Biochemist: The target is an unsaturated glucuronyl hydrolase from Lachnospiraceae: MREIRNVFEMCLKKLENTMRDMPCSLPEYYACSTGDYFHKYEEAPHDFMNTETWQPSFFTGQAVIAWEATKDEKYIKWLESFQHVYRDKVFLHSEHTMHDLGFLYILYSVGMYRITGDEAYKVISLKAADELAKRFNMKGGFIRAWGCAGDQGDDRAGVAIIDCMMNLSLLFWASEVTGNPFYRDIAVRHSDTVMKYFVREDGSVYHAYRFDPESGKALEGENFCGFGKDSSWARGASWAIYGFANCYIHTGNEKYLNISERICENFIDSVKAENADAVIPVWDFRLPKEKEPAEDTSAAAITASAVCEILKYRKNEKLRSYCEEVTTELIKEKYFDSSTDIPGMIQESNGLHHYTLFGDYYFMELLAKKEYHLISLW

The starting minibinder has 67 residues: NREELIELLEKLKAILAEKNPNVQDVEMTFVKIMELYLKNPELEPFKDDYIDIARRVRKFIIDYGSL

Predicted structure:
Amino acid sequence: MREIRNVFEMCLKKLENTMRDMPCSLPEYYACSTGDYFHKYEEAPHDFMNTETWQPSFFTGQAVIAWEATKDEKYIKWLESFQHVYRDKVFLHSEHTMHDLGFLYILYSVGMYRITGDEAYKVISLKAADELAKRFNMKGGFIRAWGCAGDQGDDRAGVAIIDCMMNLSLLFWASEVTGNPFYRDIAVRHSDTVMKYFVREDGSVYHAYRFDPESGKALEGENFCGFGKDSSWARGASWAIYGFANCYIHTGNEKYLNISERICENFIDSVKAENADAVIPVWDFRLPKEKEPAEDTSAAAITASAVCEILKYRKNEKLRSYCEEVTTELIKEKYFDSSTDIPGMIQESNGLHHYTLFGDYYFMELLAKKEYHLISLW
Amino acid sequence: NREELIELLEKLKAILAEKNPNVQDVEMTFVKIMELYLKNPELEPFKDDYIDIARRVRKFIIDYGSL
């Protein structure tokens, strides 16, 4: 408890240093052992292109969490400076949007609406929800991941990925603030499709699944981020655990909580399959022996943060114990970089032997849930 | 350090030239390049090469691996 609070305070210092060093831009995808999350390009954009990748809002989400924990106005003032970035992306440049609108807008404009009440953020967030809804294939019951929403000639037109389970929170939010079931019905349809086709009998998940975009017919599992089609990408399982828990929270339908628990129990069994004392997953549970079994602290942080939500509704000692193991393990010196001059927080993320923005975000989210009773943004 | 950076740059260019580059292979190779370049000031003559490969990886992430 005191150690968790001390680590969280070091995370706040890292965040403040980055805010000072980058007052008008958002960190890029990558981080290194020198702690530079952002590539120091002279051309780093200060406009909507700061949201061209899916990850910059993991940094704005850190600032939202920091405000929730401290009530310090400097976080709000810094966050307000990016409103035009997010507004312009969905109102003027919607051809630059993909399924990751939930990651981008939950962690920025939905968060800002929650903490400020400023209606401009509600308007921006609803526009993002509309753009996400346009990606829904009615015949197949899925949200396409990539490419322009109307481009049926794109080879990727029929591809959904497990990560989209987290983007559904934007749709649930949109229905809650408008009273319009349109967004919720899409999220529920997508969730049911994922439950039917992505989740295997043993509780592992496909990274992706391919559908015929014309007929909606389910075709086969596919892979872009894991080791292979029949492998078990650890972060993909974490997305499924958290996304299905969110679906339960927003709908009250027990089937979503049940499948979240089943996937999580398989995740924990997979972590511990060769060593009962193991805590941090390898990045893919089905790596061949010749591949280095690099760890993924981001998959651990995402899963532990999801378990915090599950435990509000269900007693499950296996999940509770694992969440405590992850929290304890991630703050150790092997994983947590206590050098506040270094922007990166948790090492060994995503099999990269390095920090990642999303790993750091879910680490802060986890600590804030445990120490500051953070209400989930998802 | 110079020789290692050249080898990594060539490796990553080859990976990116594949029809369906594996996202993990791209990201791991780039992280090694980034760590090597940023930690070693004597590699400053490779600045343009580093900026070029970083831009290519960013485009790949936007197009194929934004997850």

Where does it sit?

Structural biologist: Its second helix lies along target Y30, F224, L352 and H354, while its third meets target E28, Y41 and E52. All structures and outcomes here are computed, and only experiments could confirm them.

Biochemist: Does binding get worse or better with I61→A?

Structural biologist: Better, the prediction says. In helix 3, isoleucine rests against target Y29, whereas alanine only grazes target T53. Losing contact doesn't explain a gain, though the larger side chain may crowd this spot. This candidate becomes the baseline.

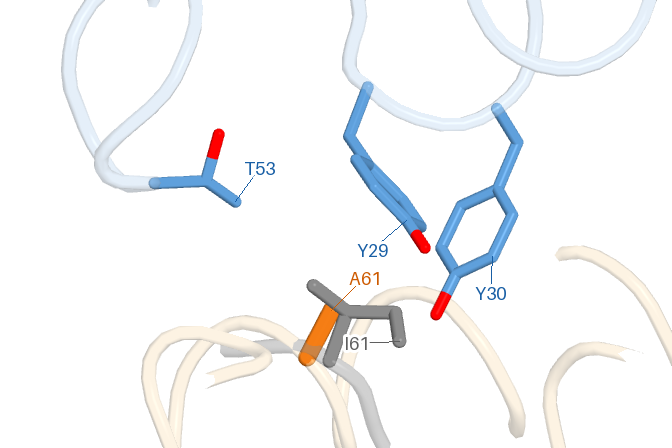
I61→A near target Y29, Y30 and T53, with the old side chain gray, the new one orange and target residues blue. These views use one predicted model apiece and draw its polar contacts as dashes; the discussion ignores those that don't recur across predictions.

Biochemist: How does E35→L with Y64→Q fare against that baseline?

Structural biologist: It is predicted to fare far worse. Binder E35 lies against target H354, and binder Y64 against target W146, R156 and F224. The candidate cannot be placed reliably, so its contacts are unknown. Losing the aromatic ring may matter, but either substitution could be responsible, and neither is kept.

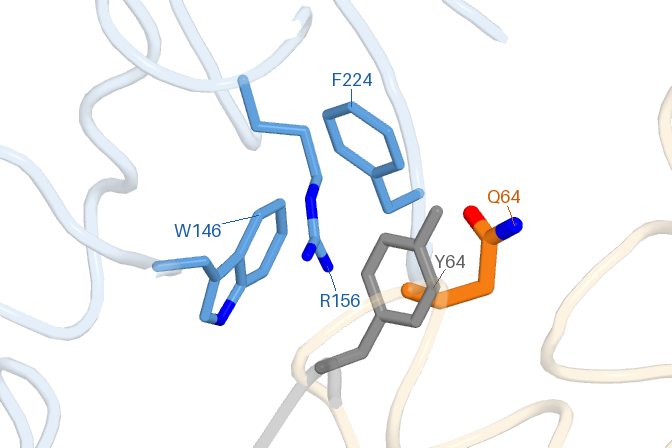
Y64→Q beside target W146, R156 and F224.

Biochemist: Is N20→H with Y64→W favourable or unfavourable?

Structural biologist: Favourable, as modelled. The loop asparagine only brushes target F224; histidine packs against it and hydrogen-bonds to target D155. Tryptophan keeps tyrosine's partners and the backbone hydrogen bond to target W146, perhaps covering them more fully. The credit can't be divided, and both carry forward.

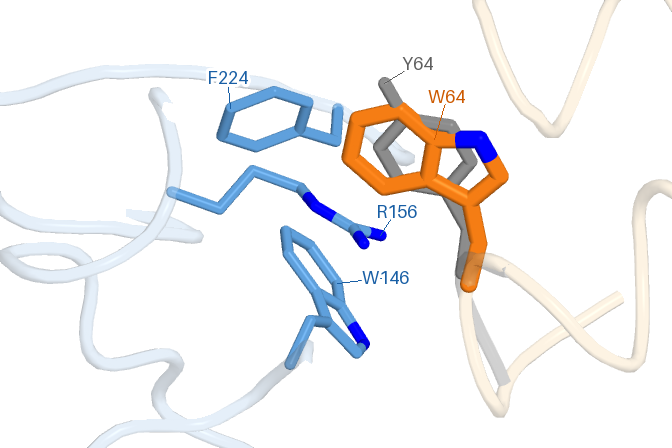
Y64→W among target W146, R156 and F224.

Biochemist: Does V23→H improve binding, or is it a liability?

Structural biologist: It improves predicted binding and joins the baseline. This helix 2 position keeps its packing on target F224 and C225 and its backbone hydrogen bond with F224, and now reaches target W146. A flat ring probably suits those aromatic neighbours. Elsewhere, binder Y50 gains a hydrogen bond to target D36.

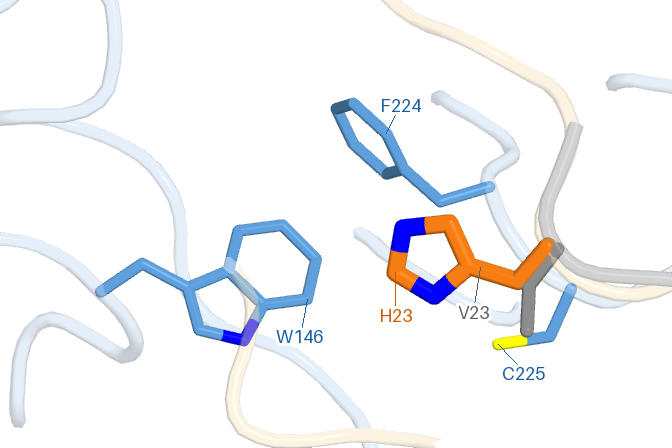
V23→H with target W146, F224 and C225.

Biochemist: Any binding penalty from Y50→F with R55→Y?

Structural biologist: Yes, a computed penalty, so both are dropped. Phenylalanine still meets target Y41 but lacks the hydroxyl that bonds to target D36. Tyrosine at 55 gives up arginine's salt bridge to target E42 and finds no stable partner, and the binder shifts. Either polar loss from helix 3 could be the cause.

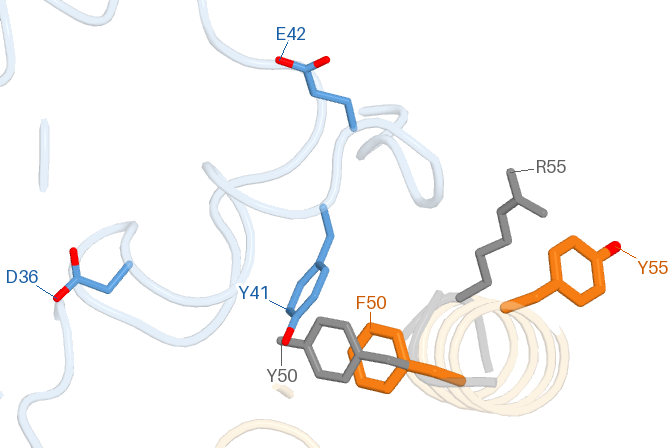
Y50→F and R55→Y near target D36, Y41 and E42.

Biochemist: Does binding get worse or better with Q24→T and L38→H?

Structural biologist: Most likely neither, by the prediction, so the baseline stands. In helix 2, threonine keeps glutamine's contact with target W283 and bonds to the backbone of target C225 instead of N350. Position 38 trades target D36 for Y41. These exchanges may roughly balance.

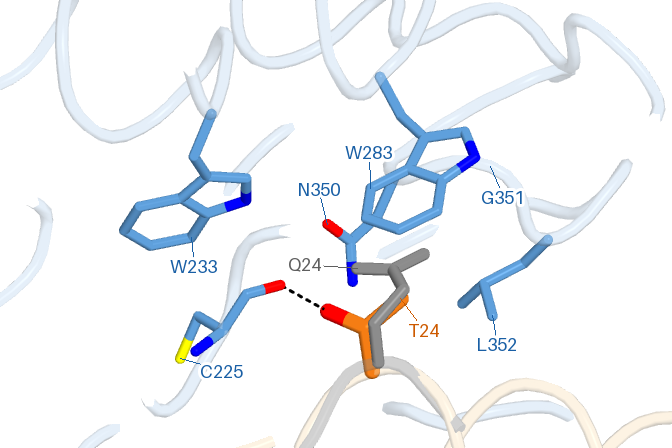
Q24→T near target C225, W283 and N350.

Biochemist: How does R58→M compare with the baseline?

Structural biologist: It fares far worse in the modelling. From helix 3, arginine forms a salt bridge with target E28, leans on target F38 and hydrogen-bonds to the backbone of target M49. Methionine merely skims target Y41 and A44, and the binder moves. Arginine stays.

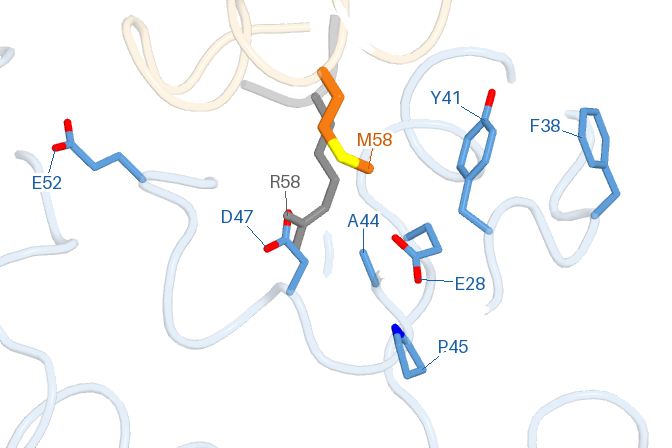
R58→M with target E28, F38, Y41 and A44.

Biochemist: And is R58→F favourable or unfavourable?

Structural biologist: Strongly unfavourable, as computed, and also set aside. The ring packs against target Y41 and A44, and the displaced binder picks up contacts elsewhere, but arginine's partners are lost. Both replacements suggest that hydrophobic bulk cannot stand in for charge and hydrogen bonding here.

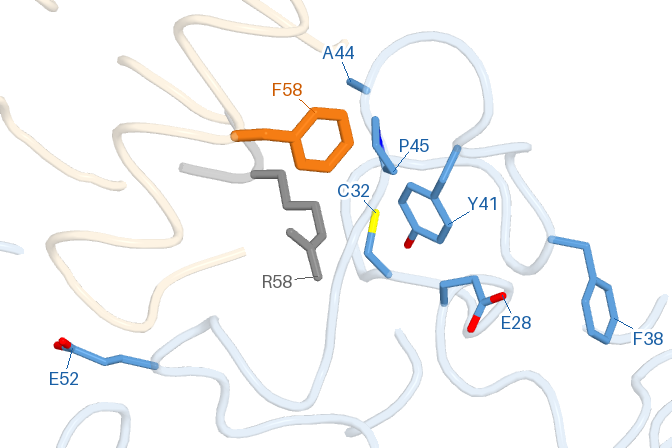
R58→F with target E28, F38, Y41 and A44.

Biochemist: Is E35→D an improvement or a liability?

Structural biologist: Neither; it is predicted to be neutral, so glutamate remains. The shorter acid still touches target H354 and adds a hydrogen bond to it. Binder F30, V31 and M34 lose contact with target Y30, which may offset that gain.

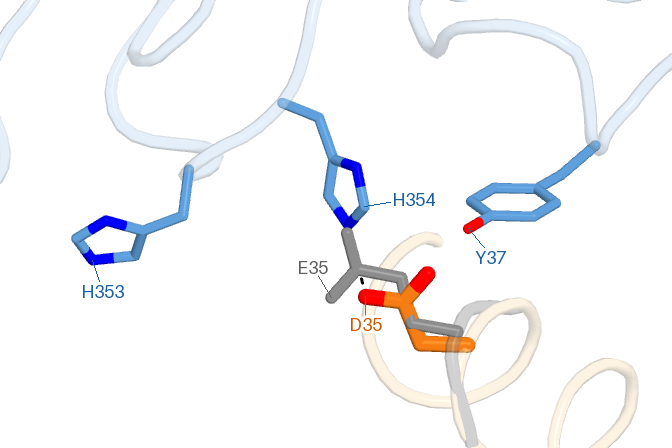
E35→D beside target Y37, H353 and H354.

Biochemist: Any penalty from K19→Y with V31→W?

Structural biologist: Yes, a penalty is expected, and neither is retained. Loop position 19 goes from packing against target D155 to hydrogen-bonding with it. Tryptophan keeps valine's contacts with target L352 and H354 but swaps target Y30 for T34. The binder shifts, and its Y50 loses the bond to target D36. Tryptophan's bulk is a plausible cause, though it is never tested alone.

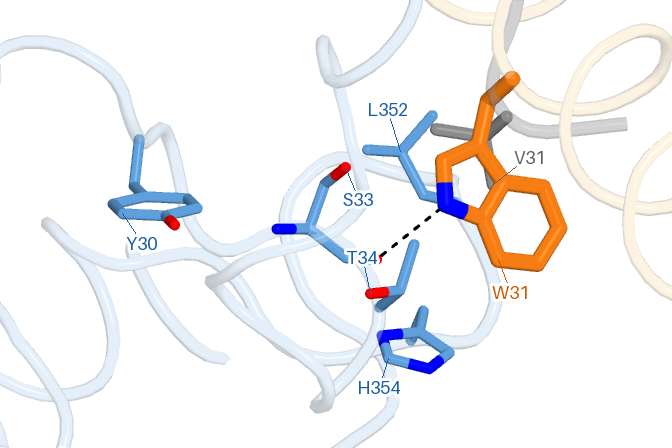
V31→W among target Y30, T34, L352 and H354.

Biochemist: Can you tell me whether binding gets worse or better with the L67→M candidate?

Structural biologist: Neither, judging by the prediction, so leucine stays. The terminal residue's backbone bonds to target R235 instead of W54 and Q55, and methionine lies against target Y29 and C225. The tail seems to have comparably good ways of settling.

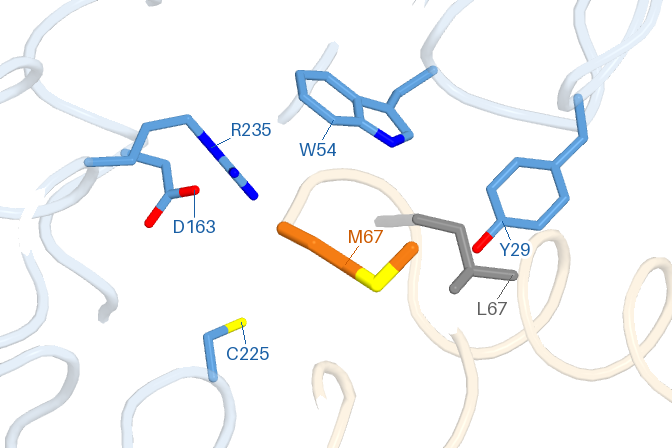
L67→M near target Y29, W54, C225 and R235, with the old binder laid onto the new pose.

Biochemist: How does G65→V fare?

Structural biologist: Far worse than the baseline, as modelled, so it is discarded. This loop glycine lightly touches target W54, M98, D100 and W146. Valine presses against target M98 and W146 and makes a backbone bond to target R156, but the binder is displaced and loses contacts with target Y30 and D36. There may be too little room, or the loop may need glycine's flexibility.

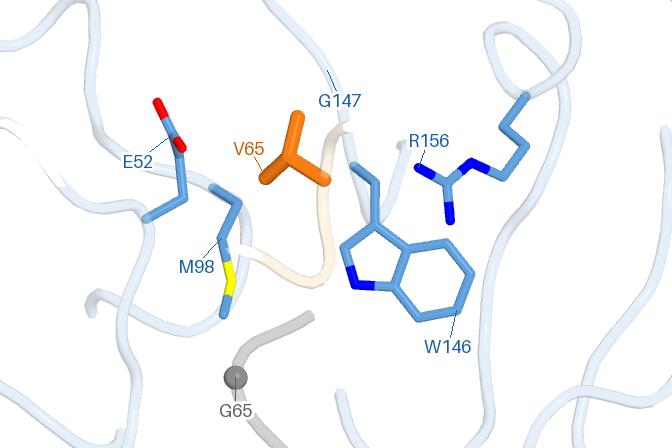
G65→V near target M98, W146 and R156, with the old binder laid onto the new pose.

Biochemist: Is N22→L with I62→L favourable or unfavourable?

Structural biologist: Very unfavourable in the prediction, leaving the baseline unchanged. The loop asparagine hydrogen-bonds to the backbone of target G226; leucine's side chain cannot, and rests on target F227. Position 62 keeps target E52 and adds T53. The lost hydrogen bond may be the costlier change, but the two aren't separated.

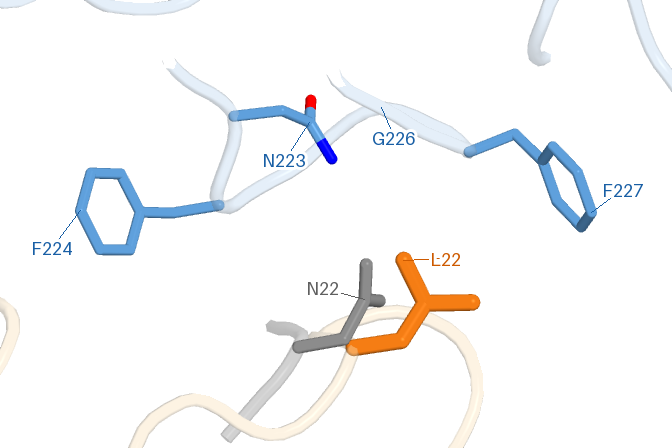
N22→L beside target N223, F224, G226 and F227.

Biochemist: Which candidate is best overall?

Structural biologist: The one carrying N20→H, V23→H, I61→A and Y64→W, predicted to bind far better than the start: NREELIELLEKLKAILAEKHPNHQDVEMTFVKIMELYLKNPELEPFKDDYIDIARRVRKFAIDWGSL

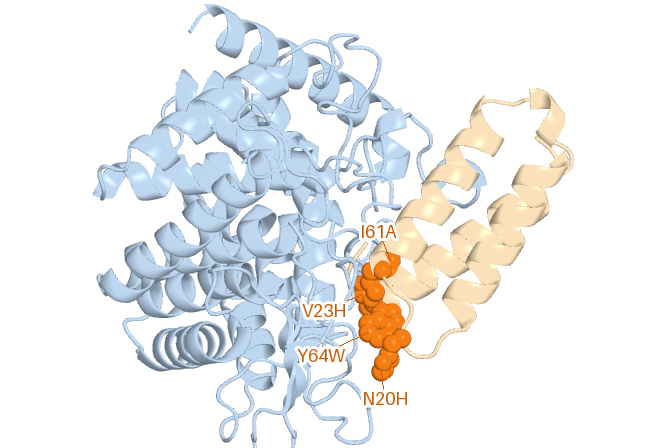
The whole final complex, with the target pale blue, the binder pale orange and side chains that differ from the start as orange spheres.

Biochemist: So what does this target want from a binder?

Structural biologist: The predictions favour rings around target W146 and F224: histidine at binder position 23 and, as a pair, histidine at 20 with tryptophan at 64. They also favour arginine at 58 facing target E28, a small residue at 61 and glycine at 65. Paired substitutions suggest, less firmly, keeping binder N22, Y50 and R55 for their polar contacts, and a compact V31. Binder position 35 accepts either acid, and 24, 38 and 67 tolerate the changes tried. The clearest things to avoid are a hydrophobic replacement at 58 and a branched side chain at 65.